# Nanobody mutations against an Enterobacterales helix-turn-helix protein

The target is a helix-turn-helix protein from Enterobacterales, or possibly one domain of it.

Target sequence: MNLCDYLKLNNISQSDYALAAGVSQGFVSQVISGRYKPKGRNAIRWAEATNWNVTPHELNSDDYPNITDGIPKNQSVA

Starting nanobody, numbered sequentially along the chain: DVQLQASGGGSVQAGGSLRLSCVASQNIDIFLLMGWYRQVPGSQRERVALITKKGTDYAGSVEGRFTISRDNAKNSIYLQMNNLKPEDSAVYYCRAVGGSTYWGQGTQVTVSS

Predicted structure:
């Protein structure tokens, strides 16, 4: 799911997500609005914070064109 | 499925302390965040404290009095509540967010004047 839908589904504020991902709330706002795409390893960090429920592809399809690009093969999800 | 078991509630005099525990059925490293929330009858559930792998955050009304912590080996988070006030009386719930949100059952905290 995309980040906006993930935050909505779980009733998580942009600032709480920013705390968990280790990024500024301003960057979260820019990603949600579509003004910024996390690039390279930053997209991995944003996705990892969600335990891959938001994928690197969903964050940046230019850097990660395939649905599973950037996801570790042995990750767990809850 | 994720199960969360909250405990440690009780009755205490104002100025006293309590420690809440929440045990998850799975490794807590997989969660985006965990936290404690509280609710009084007729009100919405309010956030008390959050913990992530990157840091913590507190409601202003409890900052300096409450401390959230985690013990990965026990799949647990805790809430140490010091200098308790009657307005802290509520049912306290633990929460974990992963693919979806999981809630524990509540534990009652009652603070007498």

All structures and binding effects described here come from computation, and none has been observed in an experiment.

## CDR1 and CDR2 contacts

The first design carries I30V in the nanobody's CDR1, where Ile30 rests against the target's last residue, Ala78. Predicted affinity is essentially unchanged, and the starting sequence remains the parent, the best design so far and the one that receives the next mutation. Val30 only grazes target Asn51, which suggests that the packing against Ala78 contributes little.

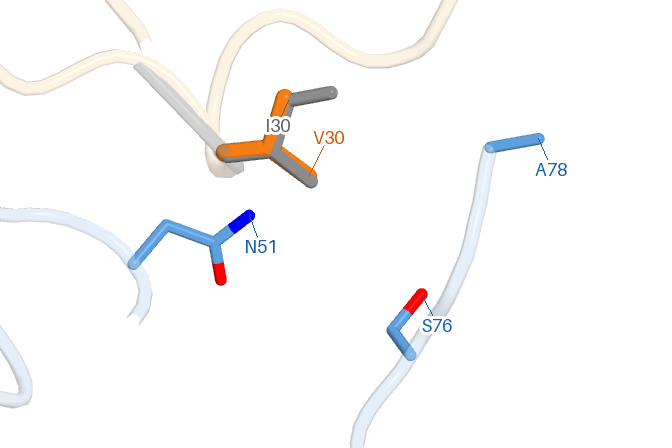
I30V is shown with target Asn51, Ser76 and Ala78, with the old side chain gray, the new one orange and target residues blue. Each close-up shows one of several predicted models, with close polar atoms joined by dashes; the text counts only contacts that most of the models share.

L50T alters CDR2, where Leu50 lies against Asp16 on a target helix. The mutation is predicted to weaken binding greatly and is dropped. The variant has no reliable placement on the target, so its contacts cannot be read. Threonine is shorter, more polar and branched close to the backbone, and it may fail to cover the surface that leucine covers.

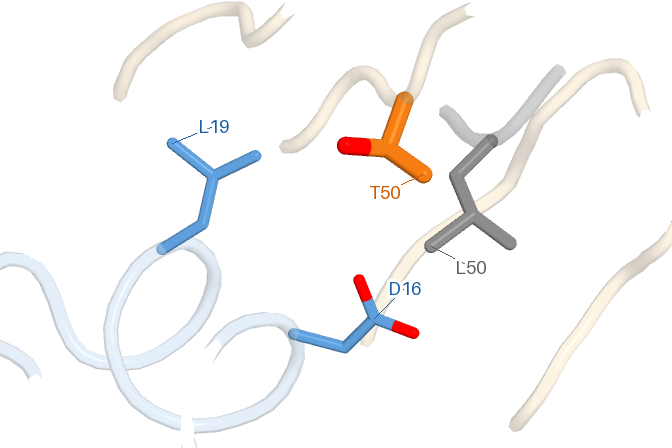
L50T is shown beside target Asp16 and Leu19.

## CDR3 near target Asn10 and CDR2 near target Ala20

In CDR3, S100T adds a methyl group to Ser100, which lightly brushes target Asn10 and Ala78. Predicted affinity increases, and this design becomes the parent. Thr100 has only a faint contact with Asn10, so the contacts do not explain the gain. One possibility is that the branched side chain steadies the loop.

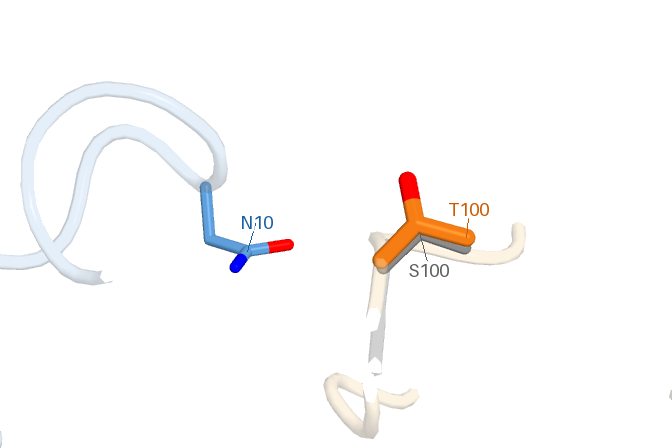
S100T is shown with target Asn10.

T52W puts a large aromatic ring in place of CDR2's Thr52, which sits against target Leu19 and Ala20. Predicted affinity decreases sharply, so the parent keeps threonine. No dependable bound arrangement emerges for the variant. The likely difficulty is size, since a position this close to the helix may have no room for tryptophan.

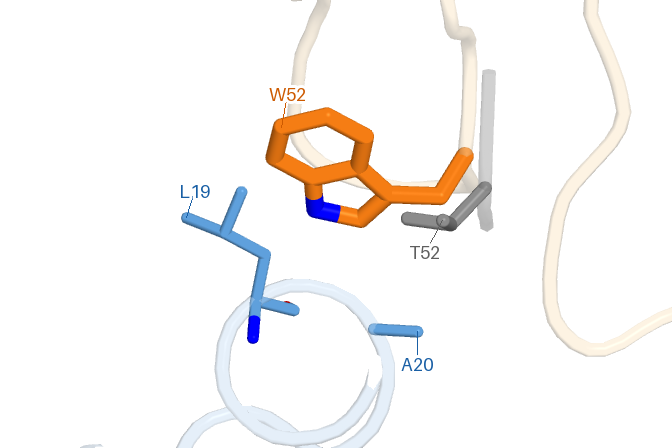
T52W is shown next to target Leu19 and Ala20.

T100G removes the side chain of the nanobody's Thr100, which just reaches target Asn10. This is predicted to weaken binding severely, and Thr100 stays. The complex can no longer be modelled with confidence. Glycine allows the most backbone freedom, serine less and threonine less again, so the results at this position fit the idea that CDR3 benefits from restraint.

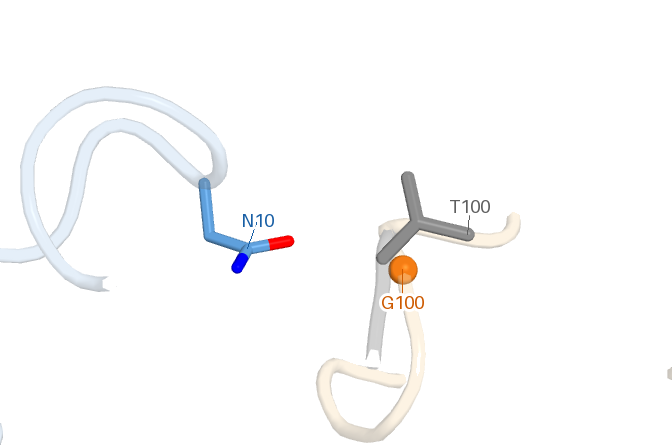
T100G is laid onto the parent's pose, with target Asn10 drawn.

T52M replaces the nanobody's Thr52, the neighbor of target Leu19 and Ala20, with a long, flexible side chain. A large decrease in predicted affinity follows, and the mutation is discarded. Where this variant would sit is uncertain. Methionine and tryptophan differ in shape but both outsize threonine and lack its hydroxyl, so crowding or the loss of that group could be responsible.

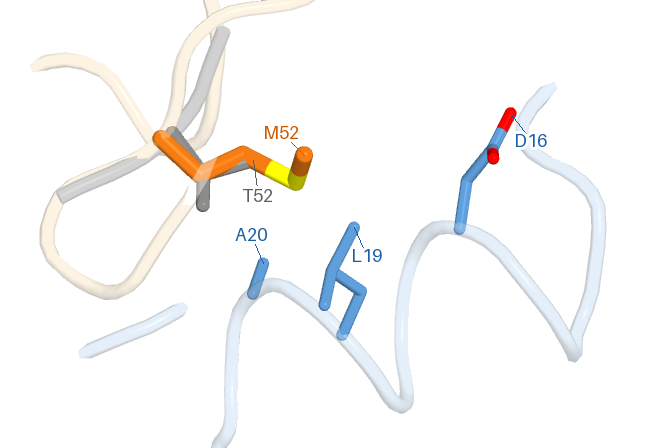
T52M is shown with target Asp16, Leu19 and Ala20.

## CDR1 and the hydrophobic patch

L32F changes CDR1's Leu32, which nestles among Tyr6, Tyr17, Ala20 and Ala49 on the target's helices. The design is predicted to bind far more weakly than the parent and is set aside. It yields no trustworthy bound structure. Phenylalanine is also hydrophobic, but its broad, rigid ring probably does not fit the space between these residues.

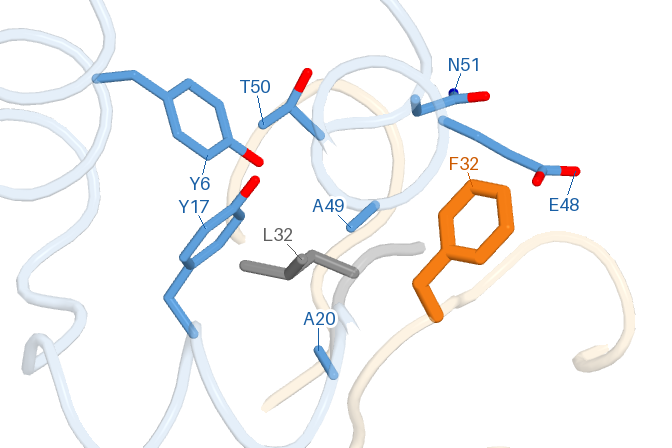
L32F is shown among target residues including Tyr6, Tyr17, Ala20 and Ala49.

L32I keeps the size of the nanobody's Leu32 but moves its branch point, at the same patch of target tyrosines and alanines. Predicted affinity decreases steeply, and leucine is retained. Ile32 packs only against target Ile12. Elsewhere, the backbone hydrogen bonds from nanobody Gly98 to target Tyr6 and from nanobody Thr101 to target Asn10 disappear. Nanobody Asp57 also ceases to lie near the like charge of target Asp16, but any relief appears too small to compensate. Together, the two substitutions suggest that this patch needs leucine's particular shape, and that a misfit here can disturb other loops.

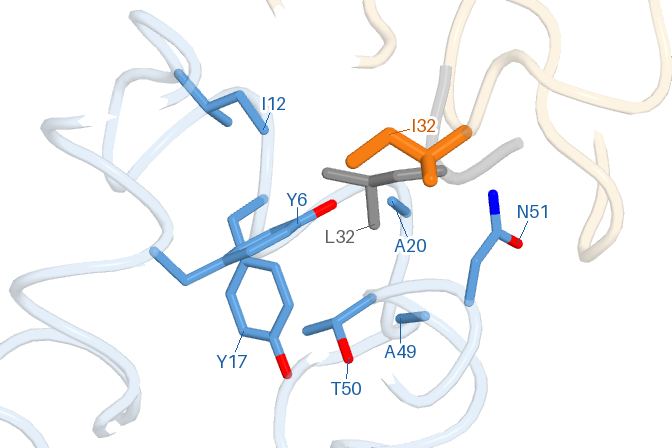
L32I is shown with target residues including Tyr6, Ile12, Tyr17, Ala20 and Ala49.

## CDR2 opposite target Asp16

D57K reverses the charge of the nanobody's Asp57, which lies close to the similarly negative Asp16 of the target. The mutation is predicted to strengthen binding and joins S100T in the parent. Lys57 forms a salt bridge with target Asp16, donates a hydrogen bond to Ser15 and lies against Leu19. The gain probably comes from turning repulsion into attraction, with lysine's hydrocarbon stem adding some packing.

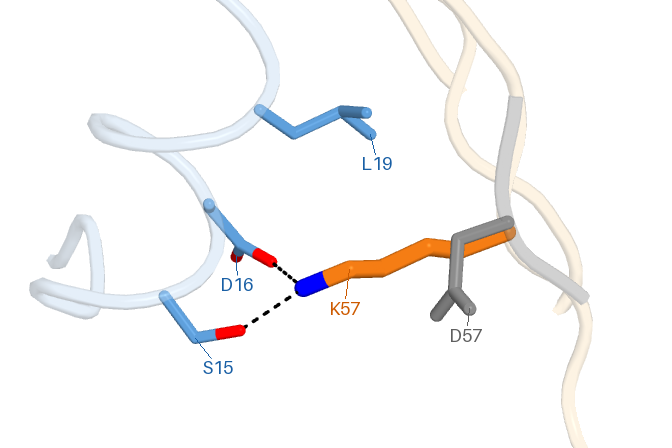
D57K is shown with target Ser15, Asp16 and Leu19.

## CDR3 and the target's N-terminal region

V97M lengthens the nanobody's Val97, which is in contact with target Asn10 and Ile12. Predicted affinity falls a long way, leaving the parent as it is. With no convincing model of this complex, the reason is tentative. The longer side chain may push CDR3 away from Asn10, where nanobody Arg95 and Thr101 make hydrogen bonds.

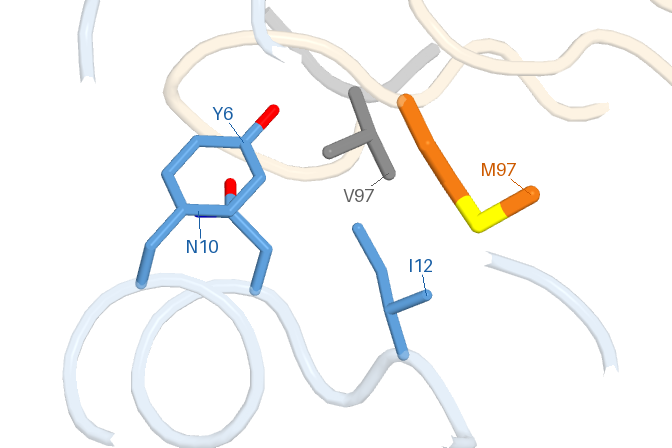
V97M is shown near target Tyr6, Asn10 and Ile12.

G99R gives a side chain to the nanobody's Gly99, which in the parent only skims target Met1, Tyr6, Leu9, Asn10, Asn53 and Ala78. Predicted affinity increases, and G99R is carried forward with S100T and D57K. Arg99 packs against target Met1 and Asn53, while its backbone forms a hydrogen bond with Asn10. No salt bridge appears, so the benefit seems to come from reach and perhaps a less mobile backbone.

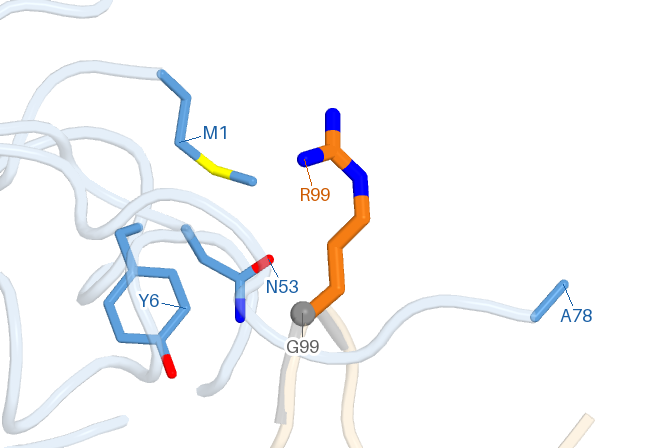
G99R is shown with target Met1, Tyr6, Asn53 and Ala78.

## CDR2 along the target helix

K54P introduces proline at the nanobody's Lys54, which meets target Ala21 and Gly22 at the end of the helix. Predicted binding stays about level, and the mutation is not adopted. Pro54 rests on target Ala20 instead. One modest contact apparently substitutes for another, and the lysine's charge seems dispensable.

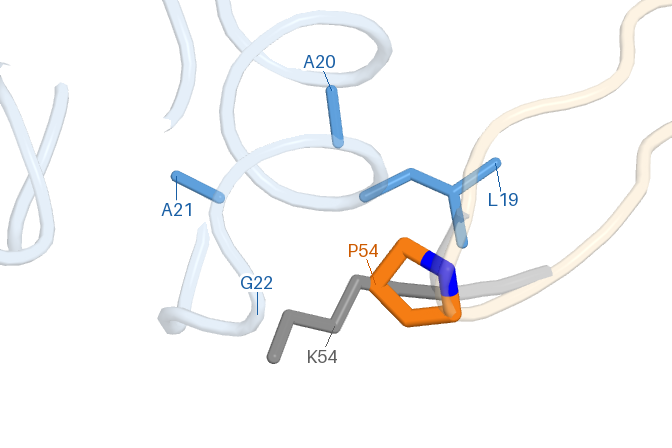
K54P is shown alongside target Leu19, Ala20, Ala21 and Gly22.

L50R places a positive charge where the nanobody's Leu50 packs against target Asp16. This is predicted to weaken binding, so the parent keeps leucine. Arg50 does form a salt bridge with Asp16, and nanobody Leu32 gains contact with target Thr50. However, nanobody Lys57 loses its own bridge to Asp16 and its packing on target Leu19, and nanobody Arg99 leaves target Met1. The new arginine appears to compete for an acid already paired with Lys57 and the framework's Arg47.

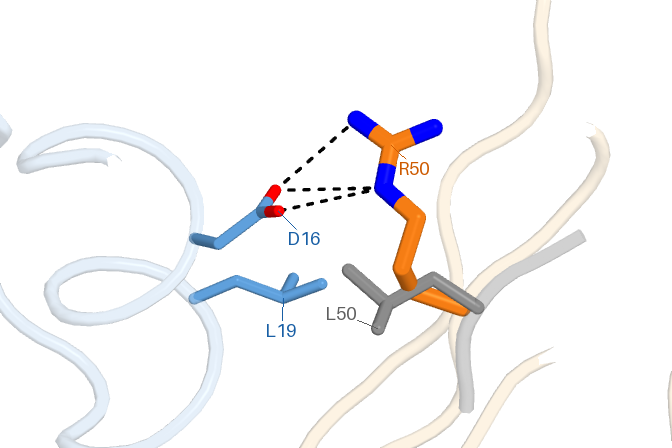
L50R is shown with target Asp16 and Leu19.

L50M exchanges the same leucine, still against target Asp16, for an unbranched hydrophobic residue. Predicted affinity hardly moves, and the parent is unchanged. Met50 preserves the packing on Asp16, although nanobody Thr52 loses contact with target Leu19. Taken with threonine and arginine, this suggests that position 50 suits a nonpolar side chain of roughly leucine's size.

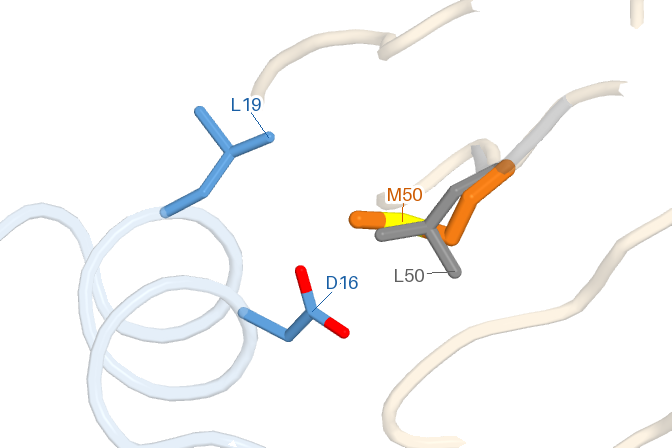
L50M is shown next to target Asp16 and Leu19.

T56S removes a methyl group from the nanobody's Thr56, which has a glancing contact with target Leu19. The computed effect on binding is negligible, and Thr56 is kept. Ser56 touches Leu19 just as lightly, so the methyl group probably does little at this edge of the interface.

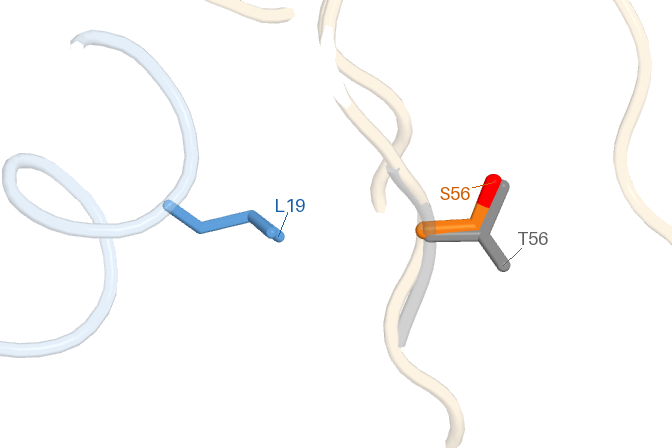
T56S is shown with target Leu19.

## CDR3 beside target Ile12

V97A shortens the nanobody's Val97, which lies against target Asn10 and Ile12. Predicted affinity is about the same as the parent's, and the mutation is not carried forward. Ala97 makes only marginal contact with target Tyr6, Asn10 and Ile12. Nanobody Leu33 now packs against Ile12, while nanobody Arg99 loses target Met1. A neighbor may therefore compensate for a smaller residue here, whereas the extra length of methionine seems hard to accommodate.

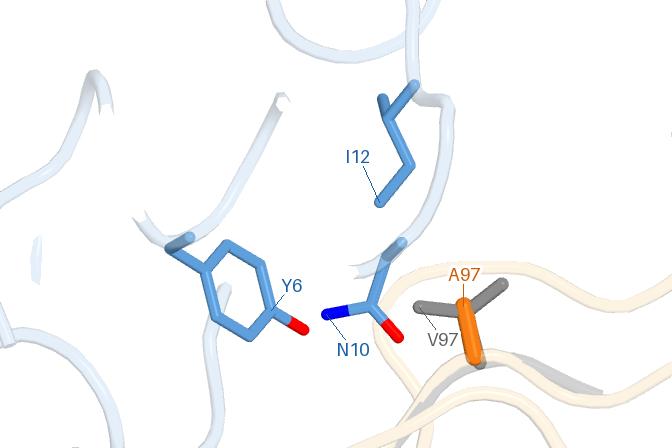
V97A is shown with target Tyr6, Asn10 and Ile12.

## The whole interface

The best design combines D57K, G99R and S100T, and it is predicted to bind far more strongly than the starting nanobody. Its interface is modelled with confidence.

Final sequence: DVQLQASGGGSVQAGGSLRLSCVASQNIDIFLLMGWYRQVPGSQRERVALITKKGTKYAGSVEGRFTISRDNAKNSIYLQMNNLKPEDSAVYYCRAVGRTTYWGQGTQVTVSS

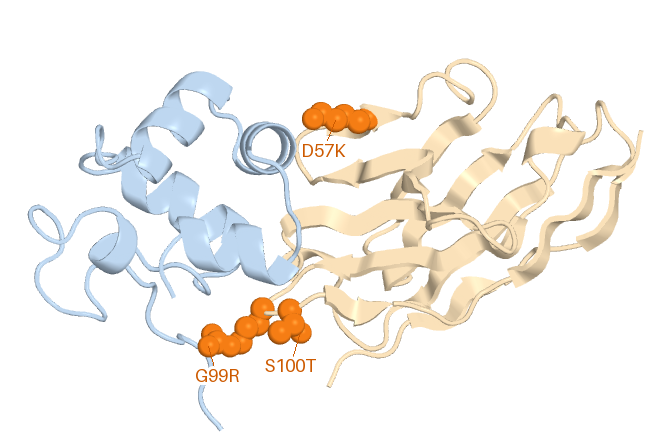
The final complex is shown with the target pale blue, the nanobody pale orange and the side chains introduced by D57K, G99R and S100T as orange spheres.

On the target's hydrophobic patch of Tyr6, Ile12, Tyr17, Ala20 and Ala49, the predictions favor leucine at nanobody position 32. Around target Asp16, they favor a positive side chain at position 57 alongside Arg47, with leucine or methionine at 50. A compact threonine at 52 suits the close approach to target Leu19 and Ala20, while positions 30, 54 and 56 tolerate the substitutions tried.

In CDR3, the modelled interface rests on hydrogen bonds from Arg95, Arg99 and Thr101 to target Asn10, and from the Gly98 backbone to target Tyr6. Here the predictions favor a small nonpolar residue at 97, the long reach of arginine at 99 and threonine at 100.

The predictions argue against larger side chains at 52 and 97, an aromatic ring or shifted branch at 32, and glycine at 100. Near target Asp16, they disfavor a negative charge at 57 and either a short polar residue or a competing positive charge at 50.